# Shaping a minibinder for a ketosteroid isomerase-like protein

A loop proline, flanked by glycine and arginine, marks the binding site on this ketosteroid isomerase-like protein from Maribacter. Nearby lie a helix bearing an aspartate and strands rich in hydrophobic side chains. Every structure and outcome here is a computed prediction and may be mistaken.

Target: MAELHDRITKFFNAIIQEDIEEIKNGYCKDEQTYVVLEGPRFSTKGYTMIAKGWSDFKNSPIAMTKIVWTEGPFEEIVGDMGWISGITELYLNVGGKEVFNTFRSSFVFKKEDNDWKIRHEHVSAPHPDPYGVGDWLKK

Starting binder, 70 residues: MRKVKEEDLTERQKKVAEIVRRHYLGYDPGEELEIYRFEGWLIFFVGNKPVLYNKEDDKLFFLFGFYYVN

Here is the predicted structure of the unmutated complex.
């Protein structure tokens, strides 16, 4: 298995297990860490606010029950930096209702103390066809 | 969870629903806003995307964190 694939799998498993301390341990612990997540907030910068977001998740009726790649993932490592990206399906239980959503997911890792830590995370859903022209690539 | 009608919401909850509608139906224009009550939460679905409102804190919770409501 590829090195970043193993690391992001550990991170996903921590989310599914609701192991909040292990989730937080997955991130670079400084104020330059930068995430862009699905929702109305444009971005979140800094470990402090990222960690707070996961603590808030623990107190919600949302449980993430399964996270799978449906395209890729693709990865590359150069020195102490690397990235892994693809398409993920996130399975949720929300107050007893089961749903899933599909996201474009990218993670940039930085090696710290012989462990890969998330430096940048981007998770987004696609926009609908806003111009009504369809997919010019026919896929 | 118990499905509710928007007309049965309080005025504050209707304002919250409008905020959710602007943020998500602008991205997914063919989808309707479904509304549920669950254990002190008001839960909105735009398709399969959950947005939750906790009236004790008067905050929206998106999948990745709380967001304040004016």

Each candidate changes the incumbent, the best binder so far, and is compared with it.

## H23→Y + F38→Y

The binder's helical H23 rests on target P40, and its F38 on target P61 and G95. Does this pair improve affinity?

Result: Yes, predicted affinity is better, and both changes carry forward. The tyrosines keep the same partners, while binder F64 gains target F103. Aromatic faces suit proline rings, but neither change can be credited alone.

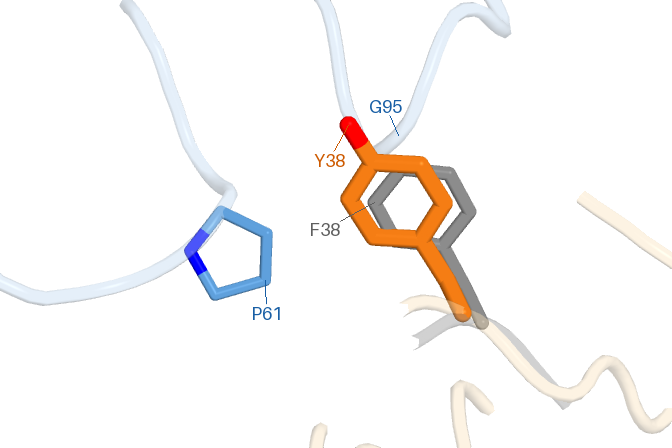
F38→Y beside target P61 and G95, with the old side chain gray, the new one orange and target residues blue. Dashes in these pictures mark polar contacts in a single prediction; the description keeps to bonds found in a majority of the models.

## Y36→R + K49→S

Binder Y36 grazes target K97, and binder K49 grazes target N101. Do these changes cost any binding?

Result: Yes, predicted binding is lost, so the incumbent stays. S49 still grazes N101, but R36 puts a positive charge near K97, suggesting repulsion. Binder F45 also loses target V99.

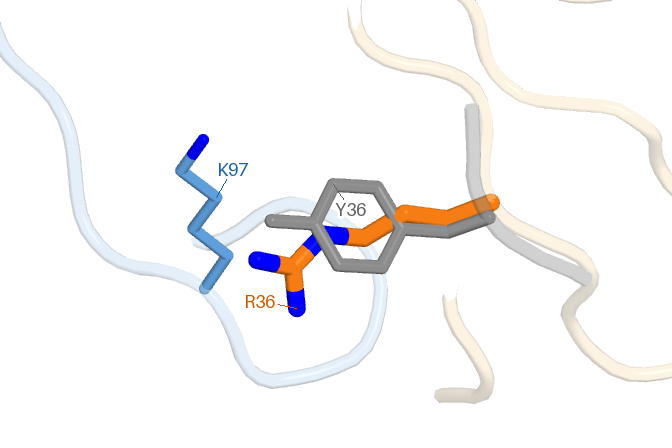
Y36→R beside target K97.

## I43→K + F45→L

On the binder's second strand, I43 contacts target V94, and F45 covers target V94, K97 and V99. Which way does binding move?

Result: Sharply downward in the prediction, with no reliable placement on the target. A charge and a smaller side chain probably serve this valine patch poorly.

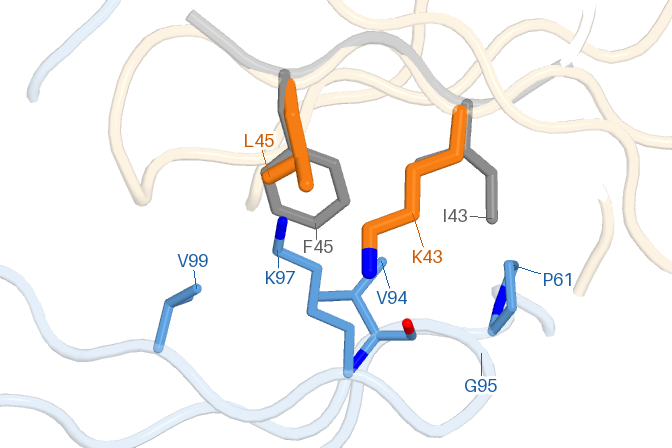
F45→L + I43→K, overlaid on the earlier pose, with target P61, V94, G95, K97 and V99.

## F45→H + N48→S + F66→Y

Besides F45 on the valine patch, this alters binder N48, which touches target V99 and hydrogen-bonds to target F100 and N101. Binder F66 lies against target D56, its backbone bonded to target R41. Can you determine whether binding rises?

Result: No, predicted binding falls steeply, and the pose is uncertain. Histidine is more polar than phenylalanine and serine shorter than asparagine, so both packing and hydrogen bonding may suffer.

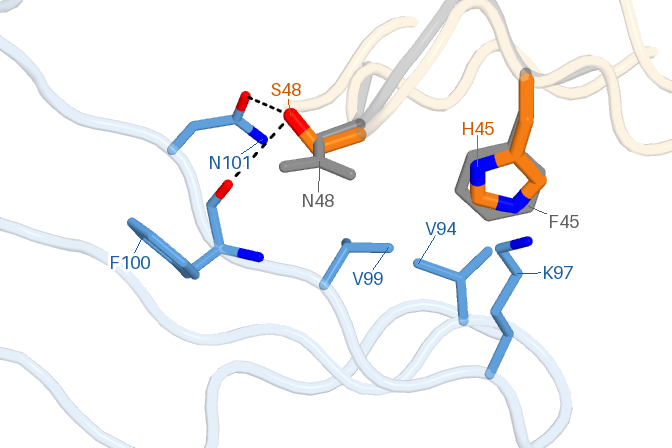
N48→S + F45→H with target V94, K97, V99, F100 and N101.

## W41→M + F64→V + F66→H

Binder W41 sits on target P61, binder F64 on target L37, E38 and F103, and binder F66 against target R41 and D56. Is affinity better with these replacements?

Result: No, predicted affinity is poorer. M41 keeps P61, but V64 retains only L37, and H66 loses the backbone bond. Valine may be too short to fill its space.

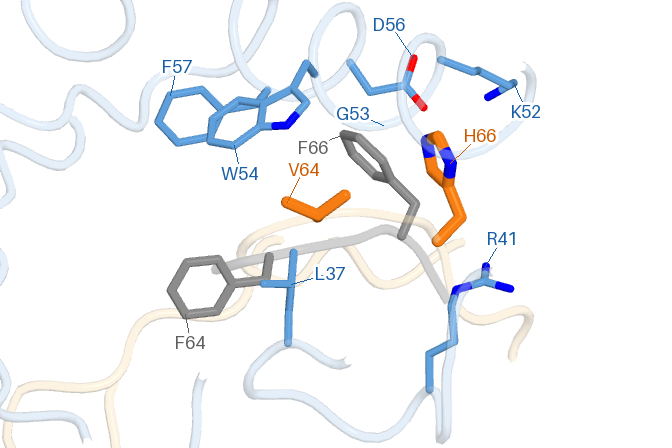
F64→V + F66→H with target residues including L37, R41 and D56.

## E34→L + I43→A

Binder E34 forms a salt bridge with target K97, and binder I43 contacts target V94. Is there a cost in binding?

Result: No, predicted binding holds, though the incumbent stays. The bridge disappears and A43 only brushes V94. Neighbors may compensate: binder Y36 settles on K97, L52 reaches V94, and M1 makes a backbone bond with target G95.

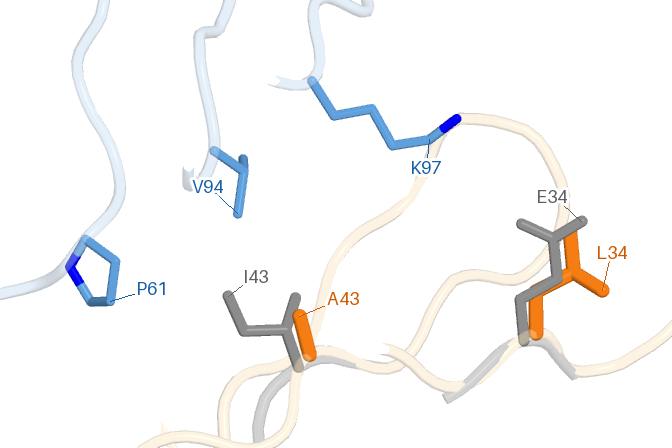
I43→A + E34→L with target P61, V94 and K97.

## Y27→I + W41→F + N48→I + F64→K

Binder Y27 and W41 rest on target P128 and P61, respectively. Binder N48 bonds to target F100 and N101, and binder F64 meets target L37, E38 and F103. Where does binding go?

Result: Far downward in the model, which finds no dependable pose. Removing the amide at 48 or putting charge into hydrophobic surroundings at 64 could each be responsible.

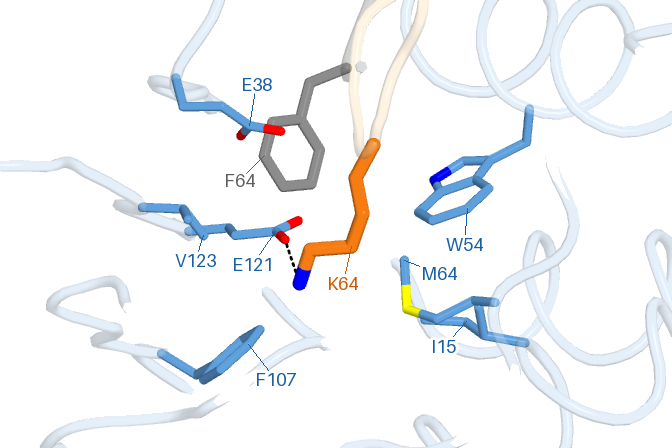
F64→K with target residues including E38, W54, M64 and V123.

## Y23→L + K49→Q

Binder Y23 lies on target P40, while binder K49 skims target N101. Does binding rise?

Result: No, predicted binding stays flat, and neither change is kept. L23 maintains the P40 contact, suggesting that an aromatic ring is optional there. Q49 only brushes target E38, N101 and F103.

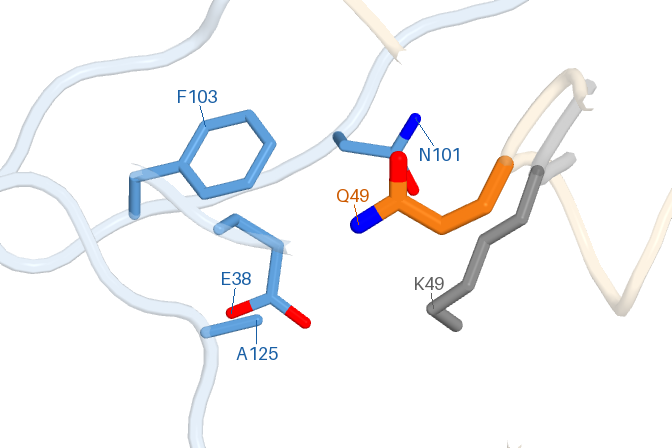
K49→Q with target E38, N101, F103 and A125.

## E34→G + F45→Y

Binder E34 pairs with target K97, and binder F45 spans target V94, K97 and V99. Does this candidate have better affinity than the incumbent?

Result: No, its computed affinity is poorer. The salt bridge goes, and Y45 keeps K97 and V99 but loses V94. Since an earlier candidate tolerates losing the bridge, likelier causes are the added hydroxyl or glycine loosening the strand.

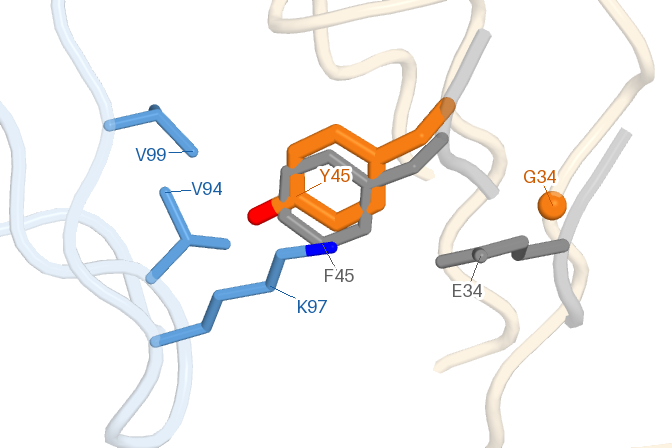
F45→Y + E34→G with target V94, K97 and V99.

## M1→F + F45→N + P50→S + L52→W

Binder M1 touches target G95 and K97, and binder F45 covers the valine patch. Binder P50 meets target L92 and V94, and binder L52 meets target P61 and I62. Is any binding sacrificed?

Result: Yes, the predicted loss is large, and no trustworthy pose emerges. Asparagine and serine remove hydrophobic surface, while tryptophan may crowd its neighbors.

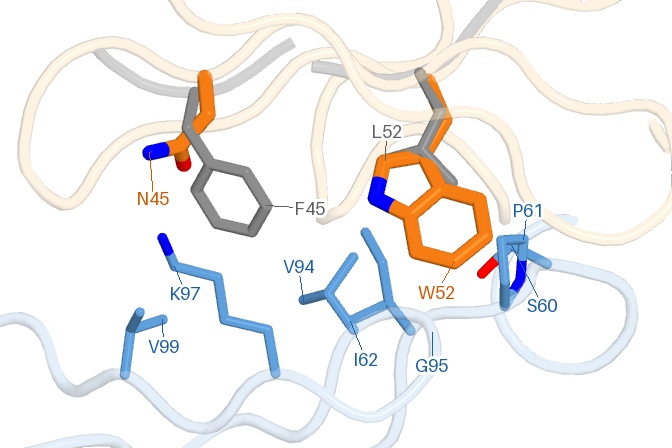
L52→W + F45→N, overlaid on the earlier pose, with target residues including P61, I62, V94 and V99.

## G26→I + Y27→L + K49→R + F66→Y

Binder G26 has no steady partner, Y27 rests on target P128, and K49 grazes target N101. Binder F66 meets target R41 and D56. In which direction does binding shift?

Result: In neither; predicted binding is about level, so the incumbent remains. I26, L27 and R49 make only glancing contacts, and Y66 preserves those of phenylalanine. This suggests F66→Y is not the main problem in its earlier pairing with F45→H + N48→S.

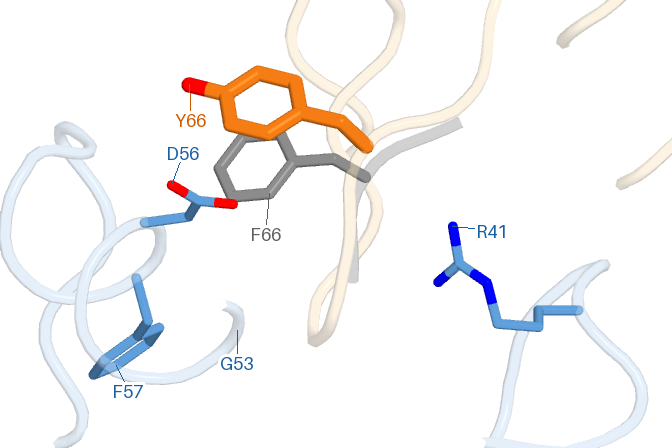
F66→Y with target R41, G53, D56 and F57.

## K49→R + G65→Q + F66→S + Y67→F

Binder K49 skims target N101. On the binder's last strand, G65 has no steady partner, F66 meets target R41 and D56, and Y67 lies on target P40. Does binding go up?

Result: Yes, predicted binding rises, and all these changes enter the incumbent. Q65 hydrogen-bonds to the target backbone at L37 and R41 and packs against G39 and R41. S66 keeps the backbone bond and adds a hydrogen bond to D56, which also gains a salt bridge from binder K59. F67 covers P40 and R41, while R49 still only skims N101. The new polar network is the likely source of the gain.

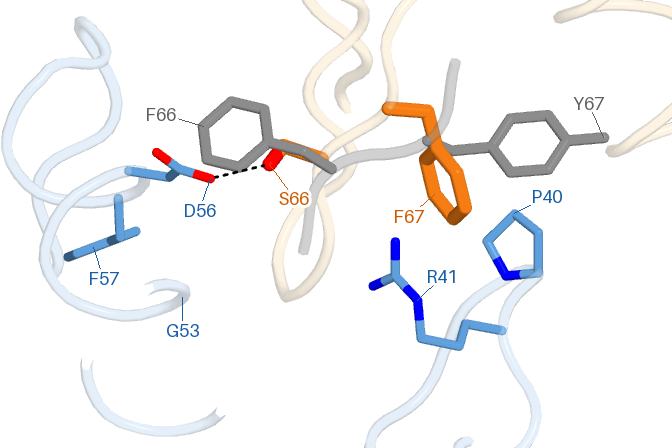
Y67→F + F66→S with target P40, R41, G53, D56 and F57.

## Q65→D + F67→E

Binder Q65 bonds to the backbone of target L37 and R41, and binder F67 covers target P40 and R41. Do acidic replacements give better affinity?

Result: No, modelled affinity is poorer. D65 forms a salt bridge with R41 but loses the backbone bonds, and E67 retains only P40. Aspartate lacks glutamine's reach and amide donor, and the charge pair apparently cannot compensate.

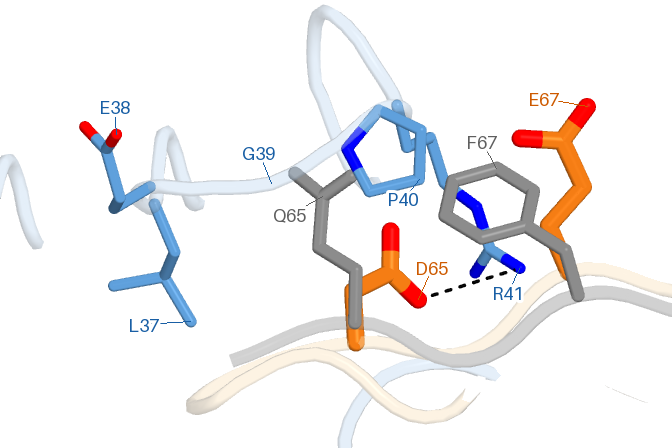
Q65→D + F67→E with target L37, E38, G39, P40 and R41.

## Y27→L + F61→M

Binder Y27 now hydrogen-bonds to target E38 and rests on target P128. Binder F61 lies against target D56 and S60. Do these changes cost anything?

Result: No, predicted binding gains, and both are kept. L27 only brushes P128, M61 keeps the same partners, and binder K59 is no longer near the like charge of target K52. Flexible methionine may fit better, although the contacts do not clearly explain the gain.

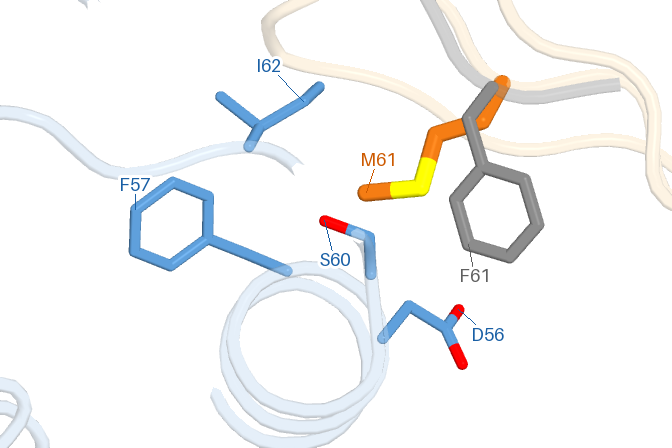
F61→M with target D56, F57, S60 and I62.

## F62→R + L63→A

Binder F62 rests on target P40, and binder L63 reaches target I62, L92 and F103. Which way does binding go?

Result: Steeply downward in the prediction. R62 keeps P40 and forms a salt bridge with target E38, but A63 loses leucine's hydrophobic partners. Binder F64 shifts, and binder K59 loses target D56. The emptied hydrophobic space probably outweighs the new bridge.

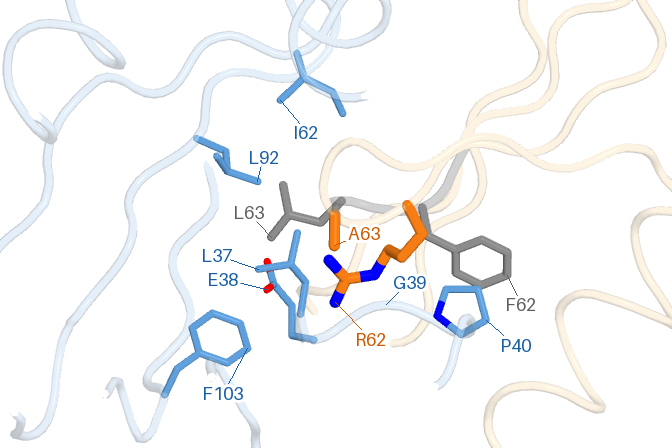
L63→A + F62→R with target residues including E38, P40, I62, L92 and F103.

## S66→R + F67→Q

Binder S66 hydrogen-bonds to target R41 and D56, and binder F67 covers target P40 and R41. Can you tell whether binding rises?

Result: No, computed binding falls. R66 lies against D56 without forming a salt bridge and loses serine's bonds, while Q67 merely grazes R41. The bridges from binder E34 and K59 also vanish. Opposite charge seems insufficient without suitable geometry.

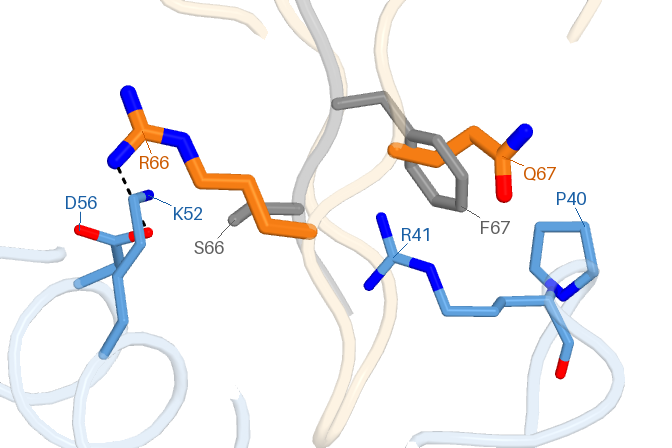
S66→R + F67→Q with target P40, R41, K52 and D56.

## Y38→L + M61→V + Q65→D

Binder Y38 covers target P61 and G95, and binder M61 meets target D56 and S60. Binder Q65 bonds to target L37 and R41. Does this set improve affinity?

Result: No, predicted affinity is far poorer. L38 loses G95, V61 hardly reaches its partners, and D65 again trades backbone bonds for a salt bridge. Shortening these side chains together probably loosens the fit.

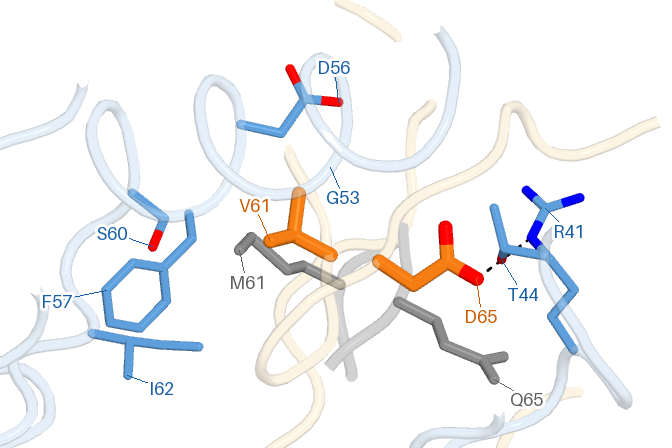
Q65→D + M61→V with target residues including R41, D56, S60 and I62.

## G26→I + D28→A + L52→V

Binder G26 has no steady partner, D28 grazes target P128, and L52 contacts target P61, I62 and V94. Is there a price in binding?

Result: No, predicted binding gains, and the changes are kept. I26 brushes P128, A28 has no lasting contact, and V52 keeps P61 and I62. Binder Y23 gains a hydrogen bond to the backbone of target G39, and binder P29 packs on P128. The benefit may be indirect, from a resettled loop or valine's preference for strands.

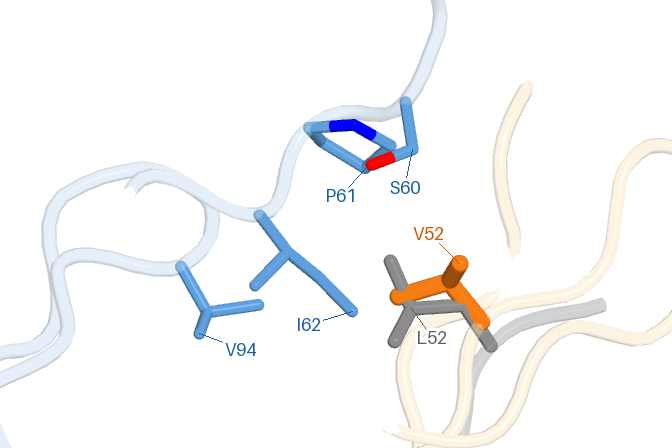
L52→V with target S60, P61, I62 and V94.

## The resulting binder

This last candidate is the best overall, with a confidently modelled interface and far better predicted binding than the start. It carries H23→Y + G26→I + Y27→L + D28→A + F38→Y + K49→R + L52→V + F61→M + G65→Q + F66→S + Y67→F.

Final binder: MRKVKEEDLTERQKKVAEIVRRYYLILAPGEELEIYRYEGWLIFFVGNRPVVYNKEDDKLMFLFQSFYVN

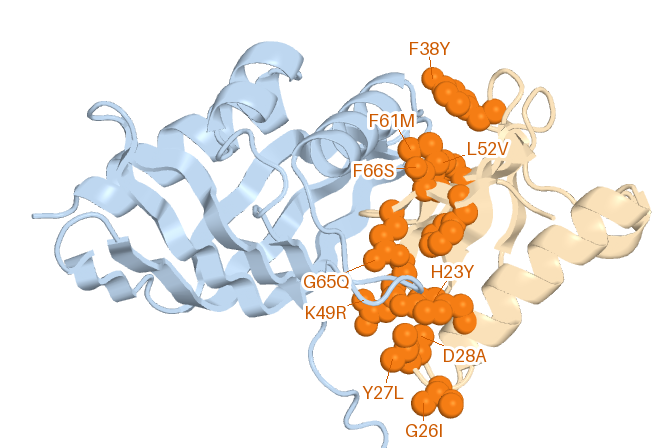
The final complex, with the target pale blue, the binder pale orange and side chains that differ from the start as orange spheres.

## What this target wants

Because changes arrive in groups, lessons about single positions are inferences. The predictions favor hydrophobic cover on the target's strands: binder F45 over V94 and V99, P50 against L92 and V94, L63 against L92 and F103, and F64 among L37, M64, L90, F103 and V123. Every candidate replacing binder F45, L63 or F64 fares worse.

Around the target's prolines, the predictions favor rings, with binder Y23, F62 and F67 at P40, and binder Y38 and W41 at P61. Leucine also appears tolerable at 23. Binder M61 supplies a long, flexible side chain against target D56 and S60.

The favored polar groups are neutral and well placed: binder N48 bonding to target F100 and N101, Q65 to the backbone of target L37 and R41, and S66 to target D56 beside the bridge from binder K59. Binder E34 and I43 seem more forgiving.

The predictions argue against positive charge beside target K97, charged or small polar residues on the hydrophobic patches, and giving up packing or backbone hydrogen bonds to gain a salt bridge.